# Mutating a minibinder against ribosomal-protein-alanine N-acetyltransferase

The target was ribosomal-protein-alanine N-acetyltransferase from an Actinomycetes bacterium.

Target sequence: MTTLASKVQISAMERYHLGEVQRVDALVYVRPWSIAMLRQELDKRDSREYIVARVDDTHVGHAGIMIIADEGHITTVAVDPKWQRRGIGALLMIELHRYAIDRQLEALTLEVRVSNIAAVALYRRFGYAPAGVRKNYYSDEGEDGLIMWAHDIHLPAHKERLDAIATEVATR

Starting binder sequence: MKRKKLSLKEIKEIIEDTYSFFLLKFIAAVESAIEKGESEEVLKKIKKQFEENIKEMENYLLKKYGISEEDVKFLFQ

Predicted structure:
Amino acid sequence: MTTLASKVQISAMERYHLGEVQRVDALVYVRPWSIAMLRQELDKRDSREYIVARVDDTHVGHAGIMIIADEGHITTVAVDPKWQRRGIGALLMIELHRYAIDRQLEALTLEVRVSNIAAVALYRRFGYAPAGVRKNYYSDEGEDGLIMWAHDIHLPAHKERLDAIATEVATR
Amino acid sequence: MKRKKLSLKEIKEIIEDTYSFFLLKFIAAVESAIEKGESEEVLKKIKKQFEENIKEMENYLLKKYGISEEDVKFLFQ
């Protein structure tokens, strides 16, 4: 059998993907964006990059980033629950980091539930560190949001980190 | 890599884009809360988080690029 990583195709998010984007968002987020909101994000290509991950014709995940000055703010990383814990989140993160480096961004930031141990561990592998907590940010449970930052992403050490993660995912 | 100084037009565009992004998150959260029949207390928390996000981002941009609140007021009057 080939590895799952070799079968995952990542490409730019387009309007015709948005039905599947919304379907997955409804499974993983309490407050998913509407299709109208997603369309507005796709119309802002100068400061947005949204990507999809597919295996054959199946939508397995997606991710996005917003550029603010010389920083990237990761807006979403979502993987269909049936496909989670198979490295798809890491592949999406690698692509967003490569985009950020190509855009000469110097830092990336994101927010994640404090209870999402797997996501926090993944982000730590990418060089993110906790920088703050937003009390009751996730209103469904009153759960805190963890703010994480990865700095110096434009330096060679970060590119080496991405390559190591990509190799690890490809060999699992 | 050396940072380039941003023009006032560039700063205005960044602030507008940032506000638009957080407004979209706010609208999505409110629509979801209403659809699920969540309480007025939850709606107040959503509004408070939106206001905090906007303030934090404005403060960040003002500090990082050395612009003042008066400059922002002038740009958007």
């Amino acid at each position: 059998m080939t590895t799952l990583a070799s079968k995952v195709q990542i490409s730019a998010m387009e309007r015709y993907h948005l039905g599947e984007v919304q379907r997955v968002d409804a499974l993983v987020y309490v407050r998913p964006w509407s299709i109208a909101m997603l369309r507005q994000e796709l119309d802002k290509r100068d400061s947005r990059e949204y990507i999809v991950a597919r295996v054959d014709d199946t939508h397995v995940g997606h991710a996005g980033i917003m550029i603010i000055a010389d920083e990237g703010h990761i807006t979403t990383v979502a993987v269909d629950p049936k496909w989670q814990r198979r490295g798809i989140g890491a592949l999406l993160m690698i692509e967003l980091h490569r985009y950020a480096i190509d855009r000469q961004l110097e830092a990336l930031t994101l927010e994640v539930r404090v209870s999402n141990i797997a996501a926090v561990a993944l982000y730590r592998r990418f060089g993110y560190a906790p920088a703050g907590v937003r009390k009751n940010y996730y209103s469904d449970e009153g759960e805190d949001g963890l703010i994480m930052w990865a700095h110096d992403i434009h330096l060679p050490a970060h590119k080496e980190r991405l390559d190591a993660i990509a190799t690890e995912v490809a060999t699992r | 890599m050396k940072r380039k100084k941003l023009s006032l037009k560039e700063i205005k565009e960044i602030i507008e884009d940032t506000y638009s992004f957080f407004l979209l998150k706010f609208i999505a959260a409110v629509e979801s809360a209403i659809e699920k029949g969540e309480s007025e207390e939850v709606l107040k928390k959503i509004k408070k988080q939106f206001e905090e996000n906007i303030k934090e981002m404005e403060n960040y941009l003002l500090k990082k690029y050395g612009i003042s609140e008066e400059d922002v007021k002038f740009l958007f009057q």

All structures and outcomes here were computed, and none was checked by experiment.

1. N53A: predicted binding deteriorated relative to the starting design. Binder position 53 lay in helix 2, where the mutation traded a polar amide for a methyl group. Neither version could be placed on the target with confidence, so there were no reliable contacts to explain the difference. The starting design remained the current lead.

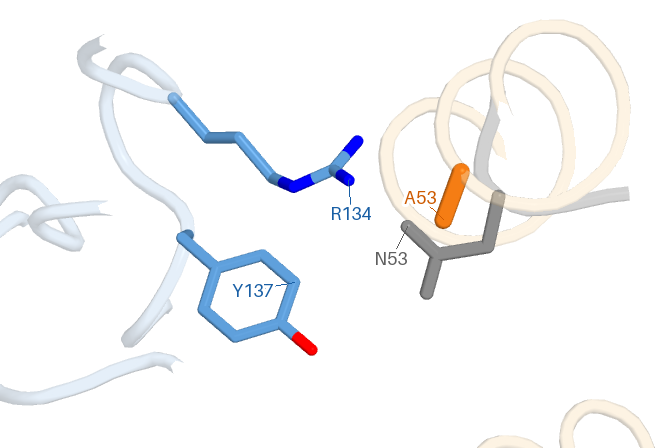
Binder mutation N53A, with the old side chain in gray, the new one in orange, and target residues R134 and Y137 in blue. Throughout, dashed lines are the polar contacts of just the one model drawn; only those that persist from model to model count as bonds in the text.

2. The S32A variant was predicted to bind less tightly than the current lead. The mutation removed a hydroxyl from binder helix 1. Alanine generally suits a helix better than serine does, but that brought no evident benefit here. With the binding mode uncertain both before and after, the loss could not be traced to a contact.

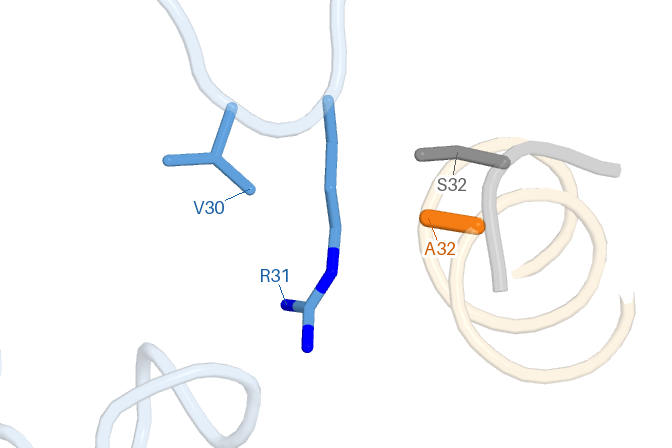
Binder mutation S32A with target residues V30 and R31.

3. K36H was computed to be destabilizing for binding. Farther along binder helix 1, it replaced a flexible, positively charged side chain with a shorter, mostly neutral ring. The binder still had no well-defined position on the target, which left the cause open, and the mutation was dropped.

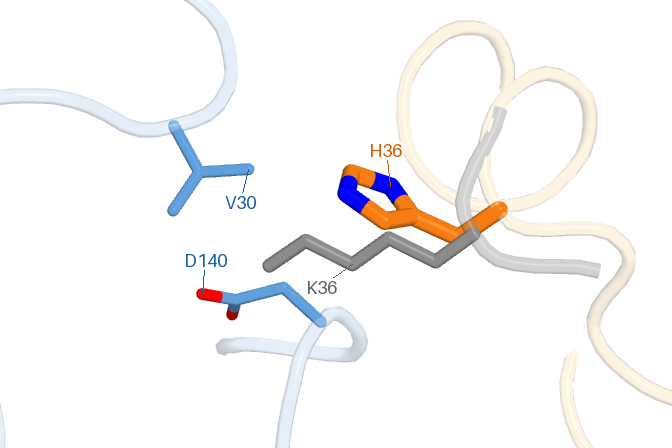
Binder mutation K36H with target residues V30 and D140, the old binder superimposed on the new pose.

4. Introducing K36R lowered predicted binding. Arginine preserved the positive charge at this helix 1 position, so loss of charge could not account for both substitutions faring worse than lysine. Again there was no trustworthy arrangement of the two chains to interpret, and the starting design stayed in place.

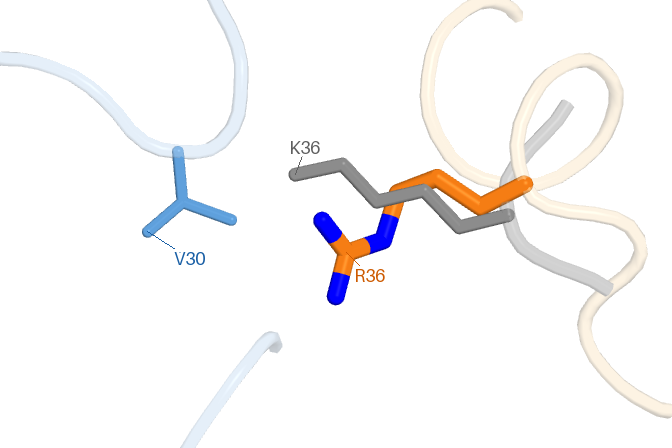
Binder mutation K36R with target residue V30.

5. With Y60H, the modelled affinity rose, and the binder now took up a definite position on the target. The new histidine, in helix 2, hydrogen-bonded to target E71 and rested against both E71 and W149. An imidazole plausibly suited this spot because one compact ring can donate a hydrogen bond to a carboxylate while lying against an aromatic neighbour. The tyrosine had no reliable contacts for comparison. This variant became the current lead.

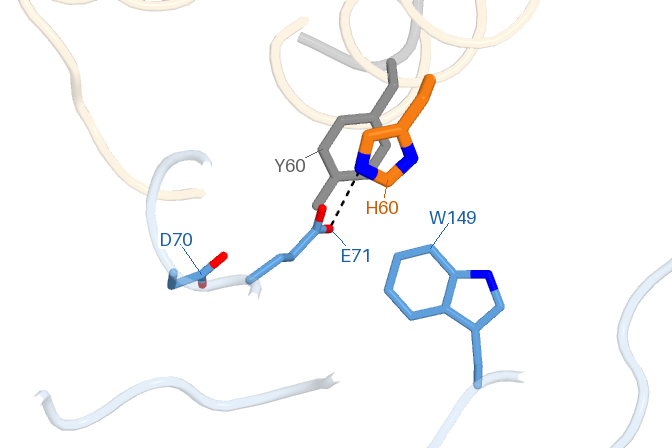
Binder mutation Y60H with target residues D70, E71 and W149.

6. K4L: computed binding weakened against the current lead. K4, in a loop near the binder's N terminus, had lain against target D70, whereas leucine only grazed it. A hydrogen bond from binder S20 to target K44 also disappeared. A hydrophobic side chain was probably a poorer neighbour for the aspartate than a positively charged one, and the lysine was kept.

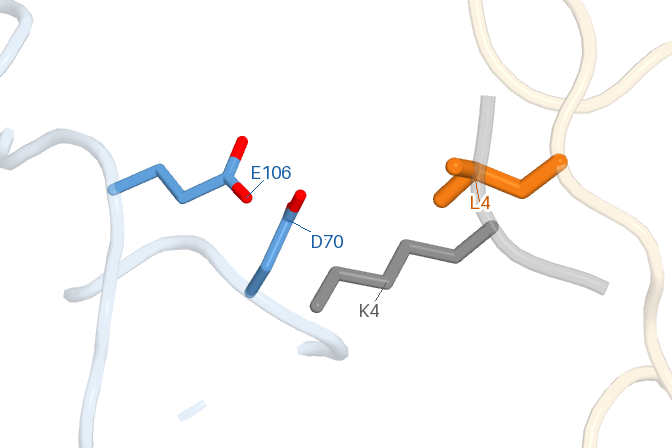
Binder mutation K4L with target residues D70 and E106.

7. The M1S variant was expected to bind about as tightly as the current lead. Neither residue at the binder's N terminus made a persistent contact with the target. Elsewhere, binder D17 and F21 gained contacts with target I68 and H73, respectively. D17 lost its hydrogen bond to target S47 and its salt bridge to R48, and binder S20 lost its bond to target K44. These shifts either balanced out or mattered little, and the mutation was not carried forward.

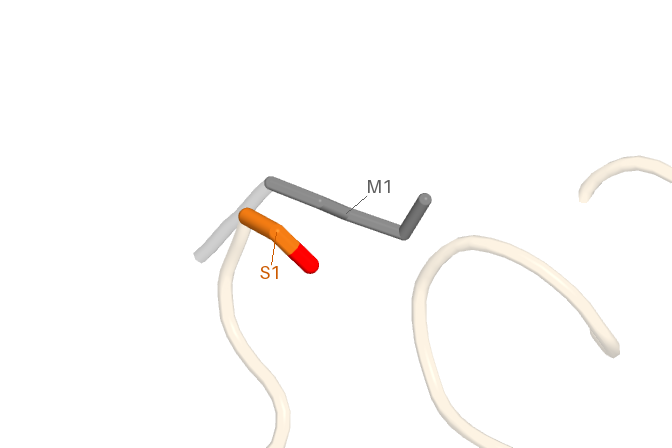
Binder mutation M1S, with no target residue near enough to be drawn.

8. D17W was destabilizing for the predicted complex. In the current lead, this helix 1 aspartate formed salt bridges with target K44 and R48 and a hydrogen bond with S47. With tryptophan there, the binder could no longer be placed reliably. A small carboxylate is a natural partner for such a basic, polar patch, and the indole likely hurt by removing the charge, adding bulk, or both. D17 was retained.

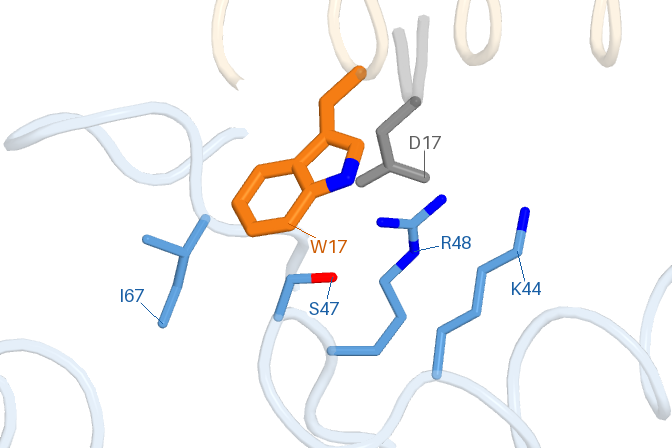
Binder mutation D17W with target residues K44, S47, R48 and I67.

9. Introducing I14W, L24Y and Y65P together lowered predicted binding sharply. Binder I14 in helix 1 and Y65 in helix 2 had both leaned on target A69, while L24 in helix 1 had sat against target M37 and Q40. The variant had no dependable binding mode and was discarded. The two larger aromatic side chains may have crowded the interface, and proline, lacking a backbone NH, may have disturbed helix 2. The damage could not be assigned to any one of them.

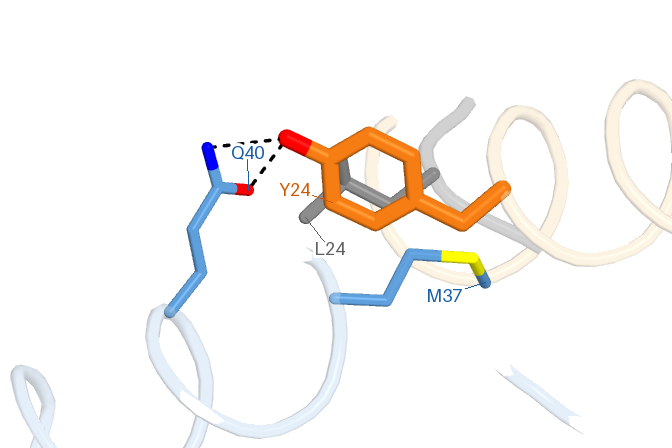
Binder mutation L24Y with target residues M37 and Q40.

10. With K25Q, the computed affinity fell. The lysine, in binder helix 1, had only skimmed target W33, M37 and Y137, and glutamine made a hydrogen bond to Y137. Binder N53 also came against target R134, but binder F21 lost contact with target W33, and binder D17 lost its hydrogen bond to target S47. The losses may have outweighed the gains; one new hydrogen bond was evidently no guarantee of a better interface. The current lead stood.

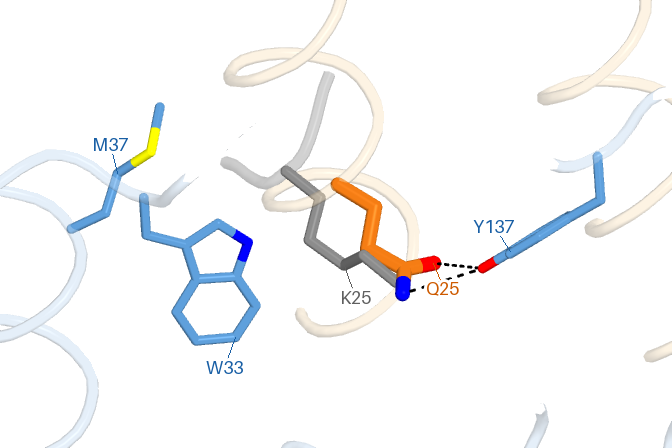
Binder mutation K25Q with target residues W33, M37 and Y137.

11. Q49D: predicted binding held steady. From binder helix 2, the glutamine had contacted target Y137 and hydrogen-bonded to its backbone. The shorter, negatively charged aspartate made only glancing contact with target K135, N136 and Y137. Giving up the hydrogen bond cost nothing discernible, which suggested that it contributed little in this setting. The mutation was not adopted.

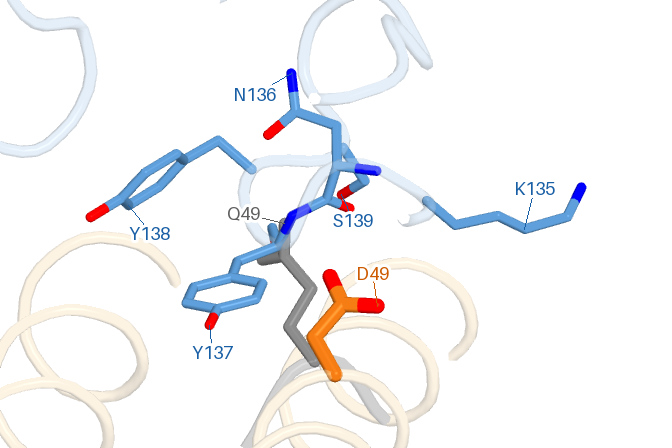
Binder mutation Q49D with target residues K135, N136, Y137, Y138 and S139.

12. The K25H variant bound about as tightly as the current lead in the prediction. Like the lysine, histidine met the target only lightly, in this case at W33 and T75. Binder E31 gained a hydrogen bond to target S34, and the contacts of binder D17, S20 and F21 shifted just as they had with M1S. Since a mostly neutral histidine was tolerated, lost charge alone seemed an unlikely explanation for K25Q. The current lead kept its lysine.

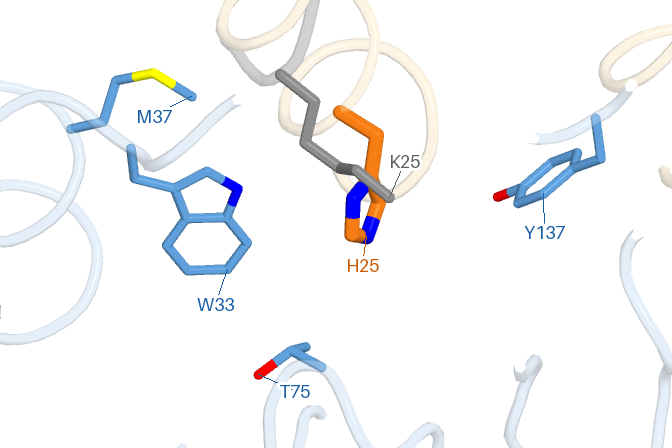
Binder mutation K25H with target residues W33, M37, T75 and Y137.

13. Q49N was computed to be neutral for binding. The shorter amide stayed against target Y137 and hydrogen-bonded to the backbone of both N136 and Y137, where glutamine had bonded only to Y137. The same rearrangement around binder D17, S20 and F21 appeared again. Together with Q49D, this suggested that neither adding nor removing backbone hydrogen bonds here made much difference. The current lead was unchanged.

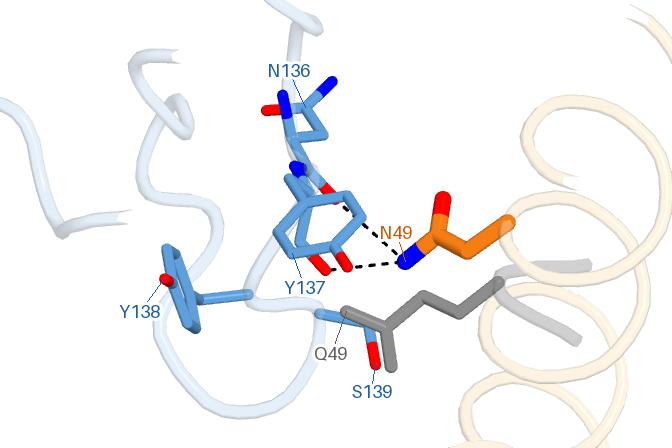
Binder mutation Q49N with target residues N136, Y137, Y138 and S139.

14. Introducing A29Q left predicted binding intact. The alanine in binder helix 1 had scarcely reached target R31, and the longer glutamine lay against it. The added contact brought no clear benefit, perhaps because restraining two flexible side chains cost about as much as their contact returned. The mutation was not kept.

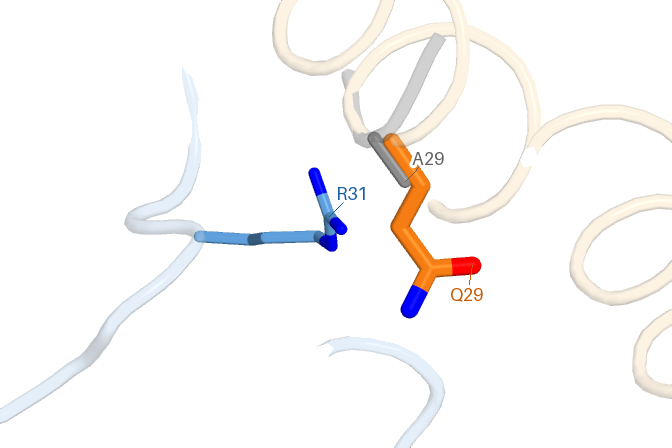
Binder mutation A29Q with target residue R31.

15. With T18A, the modelled affinity rose substantially. The threonine in binder helix 1 had only brushed target I68, yet the smaller alanine nestled against both M66 and I68, hydrophobic residues on a target strand. Binder I14 also reached I68, and both binder D17 and S20 gained hydrogen bonds to target R48, the former through a backbone contact. S20 gave up its bond to target K44, and binder L24 lost contact with target M37. Removing a branched, polar side chain probably let the helix settle closer to the nonpolar surface, and alanine's preference for helices may have helped. This variant, carrying Y60H and T18A, became the current lead.

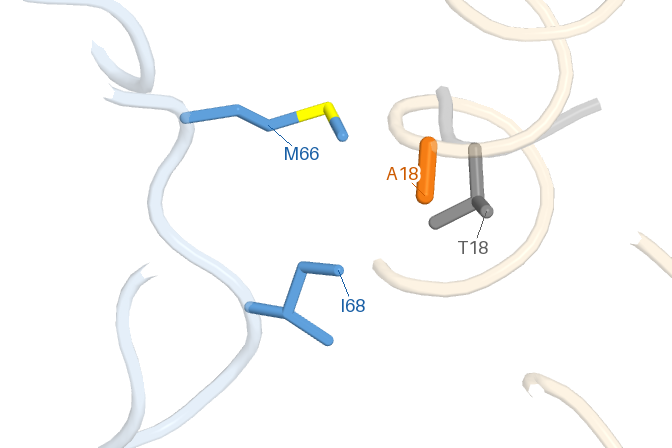
Binder mutation T18A with target residues M66 and I68.

16. F22A, Q49M and Y65F: predicted binding deteriorated against the current lead. In binder helix 1, F22 had rested on target M66, and alanine made no lasting contact. In helix 2, M49 kept the glutamine's contact with target Y137 and added N136, while F65 met target A69 as the tyrosine had. Binder D17 and F21 gained contact with target I68, and F21 with H73 as well, but binder I14 lost I68, and D17 lost its hydrogen bonds to target S47 and R48. Removing the ring from M66 was a plausible cause, although F22A was never tested alone. The variant was set aside.

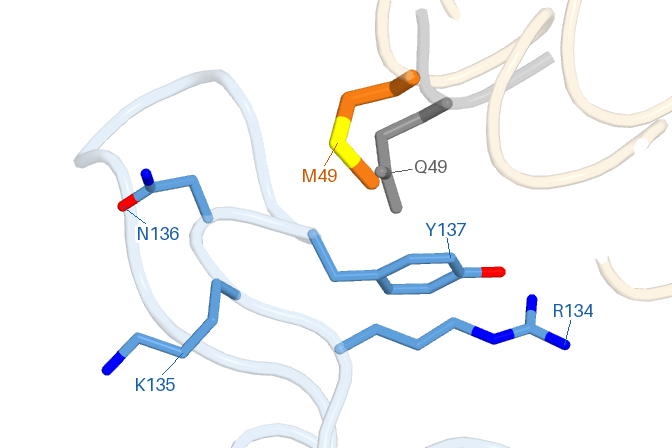
Binder mutation Q49M with target residues R134, K135, N136 and Y137.

17. The combination of I46E, Q49N and Y65F was computed to be stabilizing for binding. All three lay in binder helix 2. I46 had made only marginal contact with target R31 and S139, whereas glutamate formed a salt bridge with R31 and sat against S139, hydrogen-bonding to it. N49 kept the contact with target Y137 and bonded to its backbone, which Q49 no longer did in the current lead, and F65 preserved the contact with target A69. Binder E52 gained a salt bridge to target R134, a close approach of like charges between binder K36 and target R31 disappeared, and binder N53 lost contact with target Y137. Better charge matching around R31 was an attractive explanation, but no variant isolated I46E. All three mutations were carried forward.

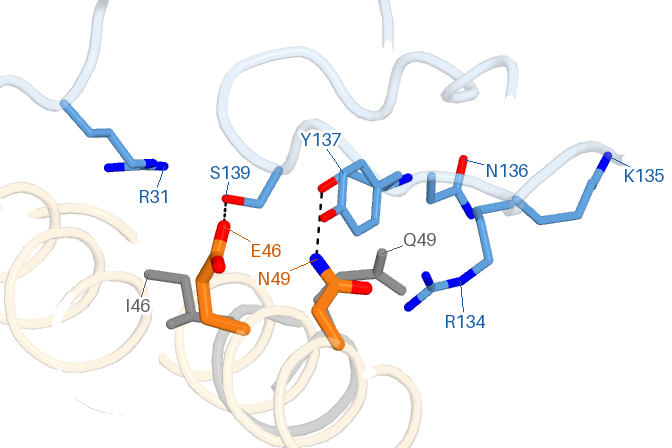
Binder mutations Q49N and I46E with target residues R31, R134, K135, N136, Y137 and S139.

That last variant was the best overall, carrying T18A, I46E, Q49N, Y60H and Y65F. It was predicted to bind far better than the starting design, with a confidently modelled interface.

Final binder sequence: MKRKKLSLKEIKEIIEDAYSFFLLKFIAAVESAIEKGESEEVLKKEKKNFEENIKEMENHLLKKFGISEEDVKFLFQ

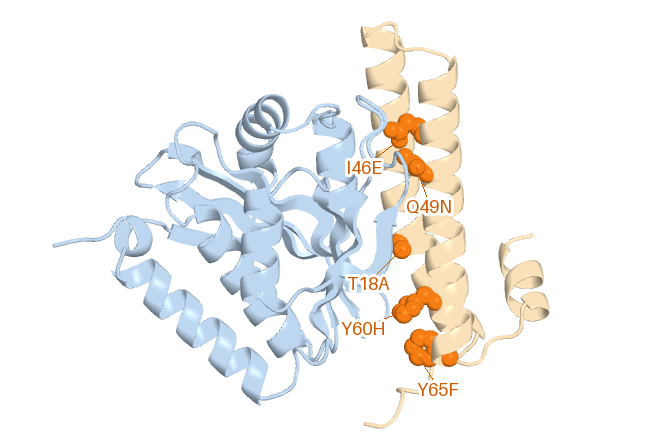
The whole final complex, with the target in pale blue, the binder in pale orange, and side chains that differ from the start as orange spheres.

The predictions favored a closely fitting nonpolar face on binder helix 1. A small alanine at position 18, flanked by I14, F21 and F22, covered the target surface around M66 and I68. Binder F21, L24, I27 and A28 extended that face over target W33 and M37, while L61 and F65 from helix 2 met target I68 and A69.

Around that face, they favored polar side chains matched to the target's charges. Acidic binder residues faced its arginines: D17 at R48, E38 and E46 at R31, and E52 and E56 at R134. At target D70 and E71, binder K64 supplied the opposite charge, and histidine at binder position 60 was preferred to tyrosine beside target E71 and W149. Binder positions 1, 29 and 49 tolerated the single mutations tried.

The predictions argued against threonine at binder position 18, tryptophan at 17, leucine at 4 and glutamine at 25. Extra bulk at 14 and 24, proline at 65 and loss of the ring at 22 also looked worth avoiding, although each was seen only in combination with other mutations.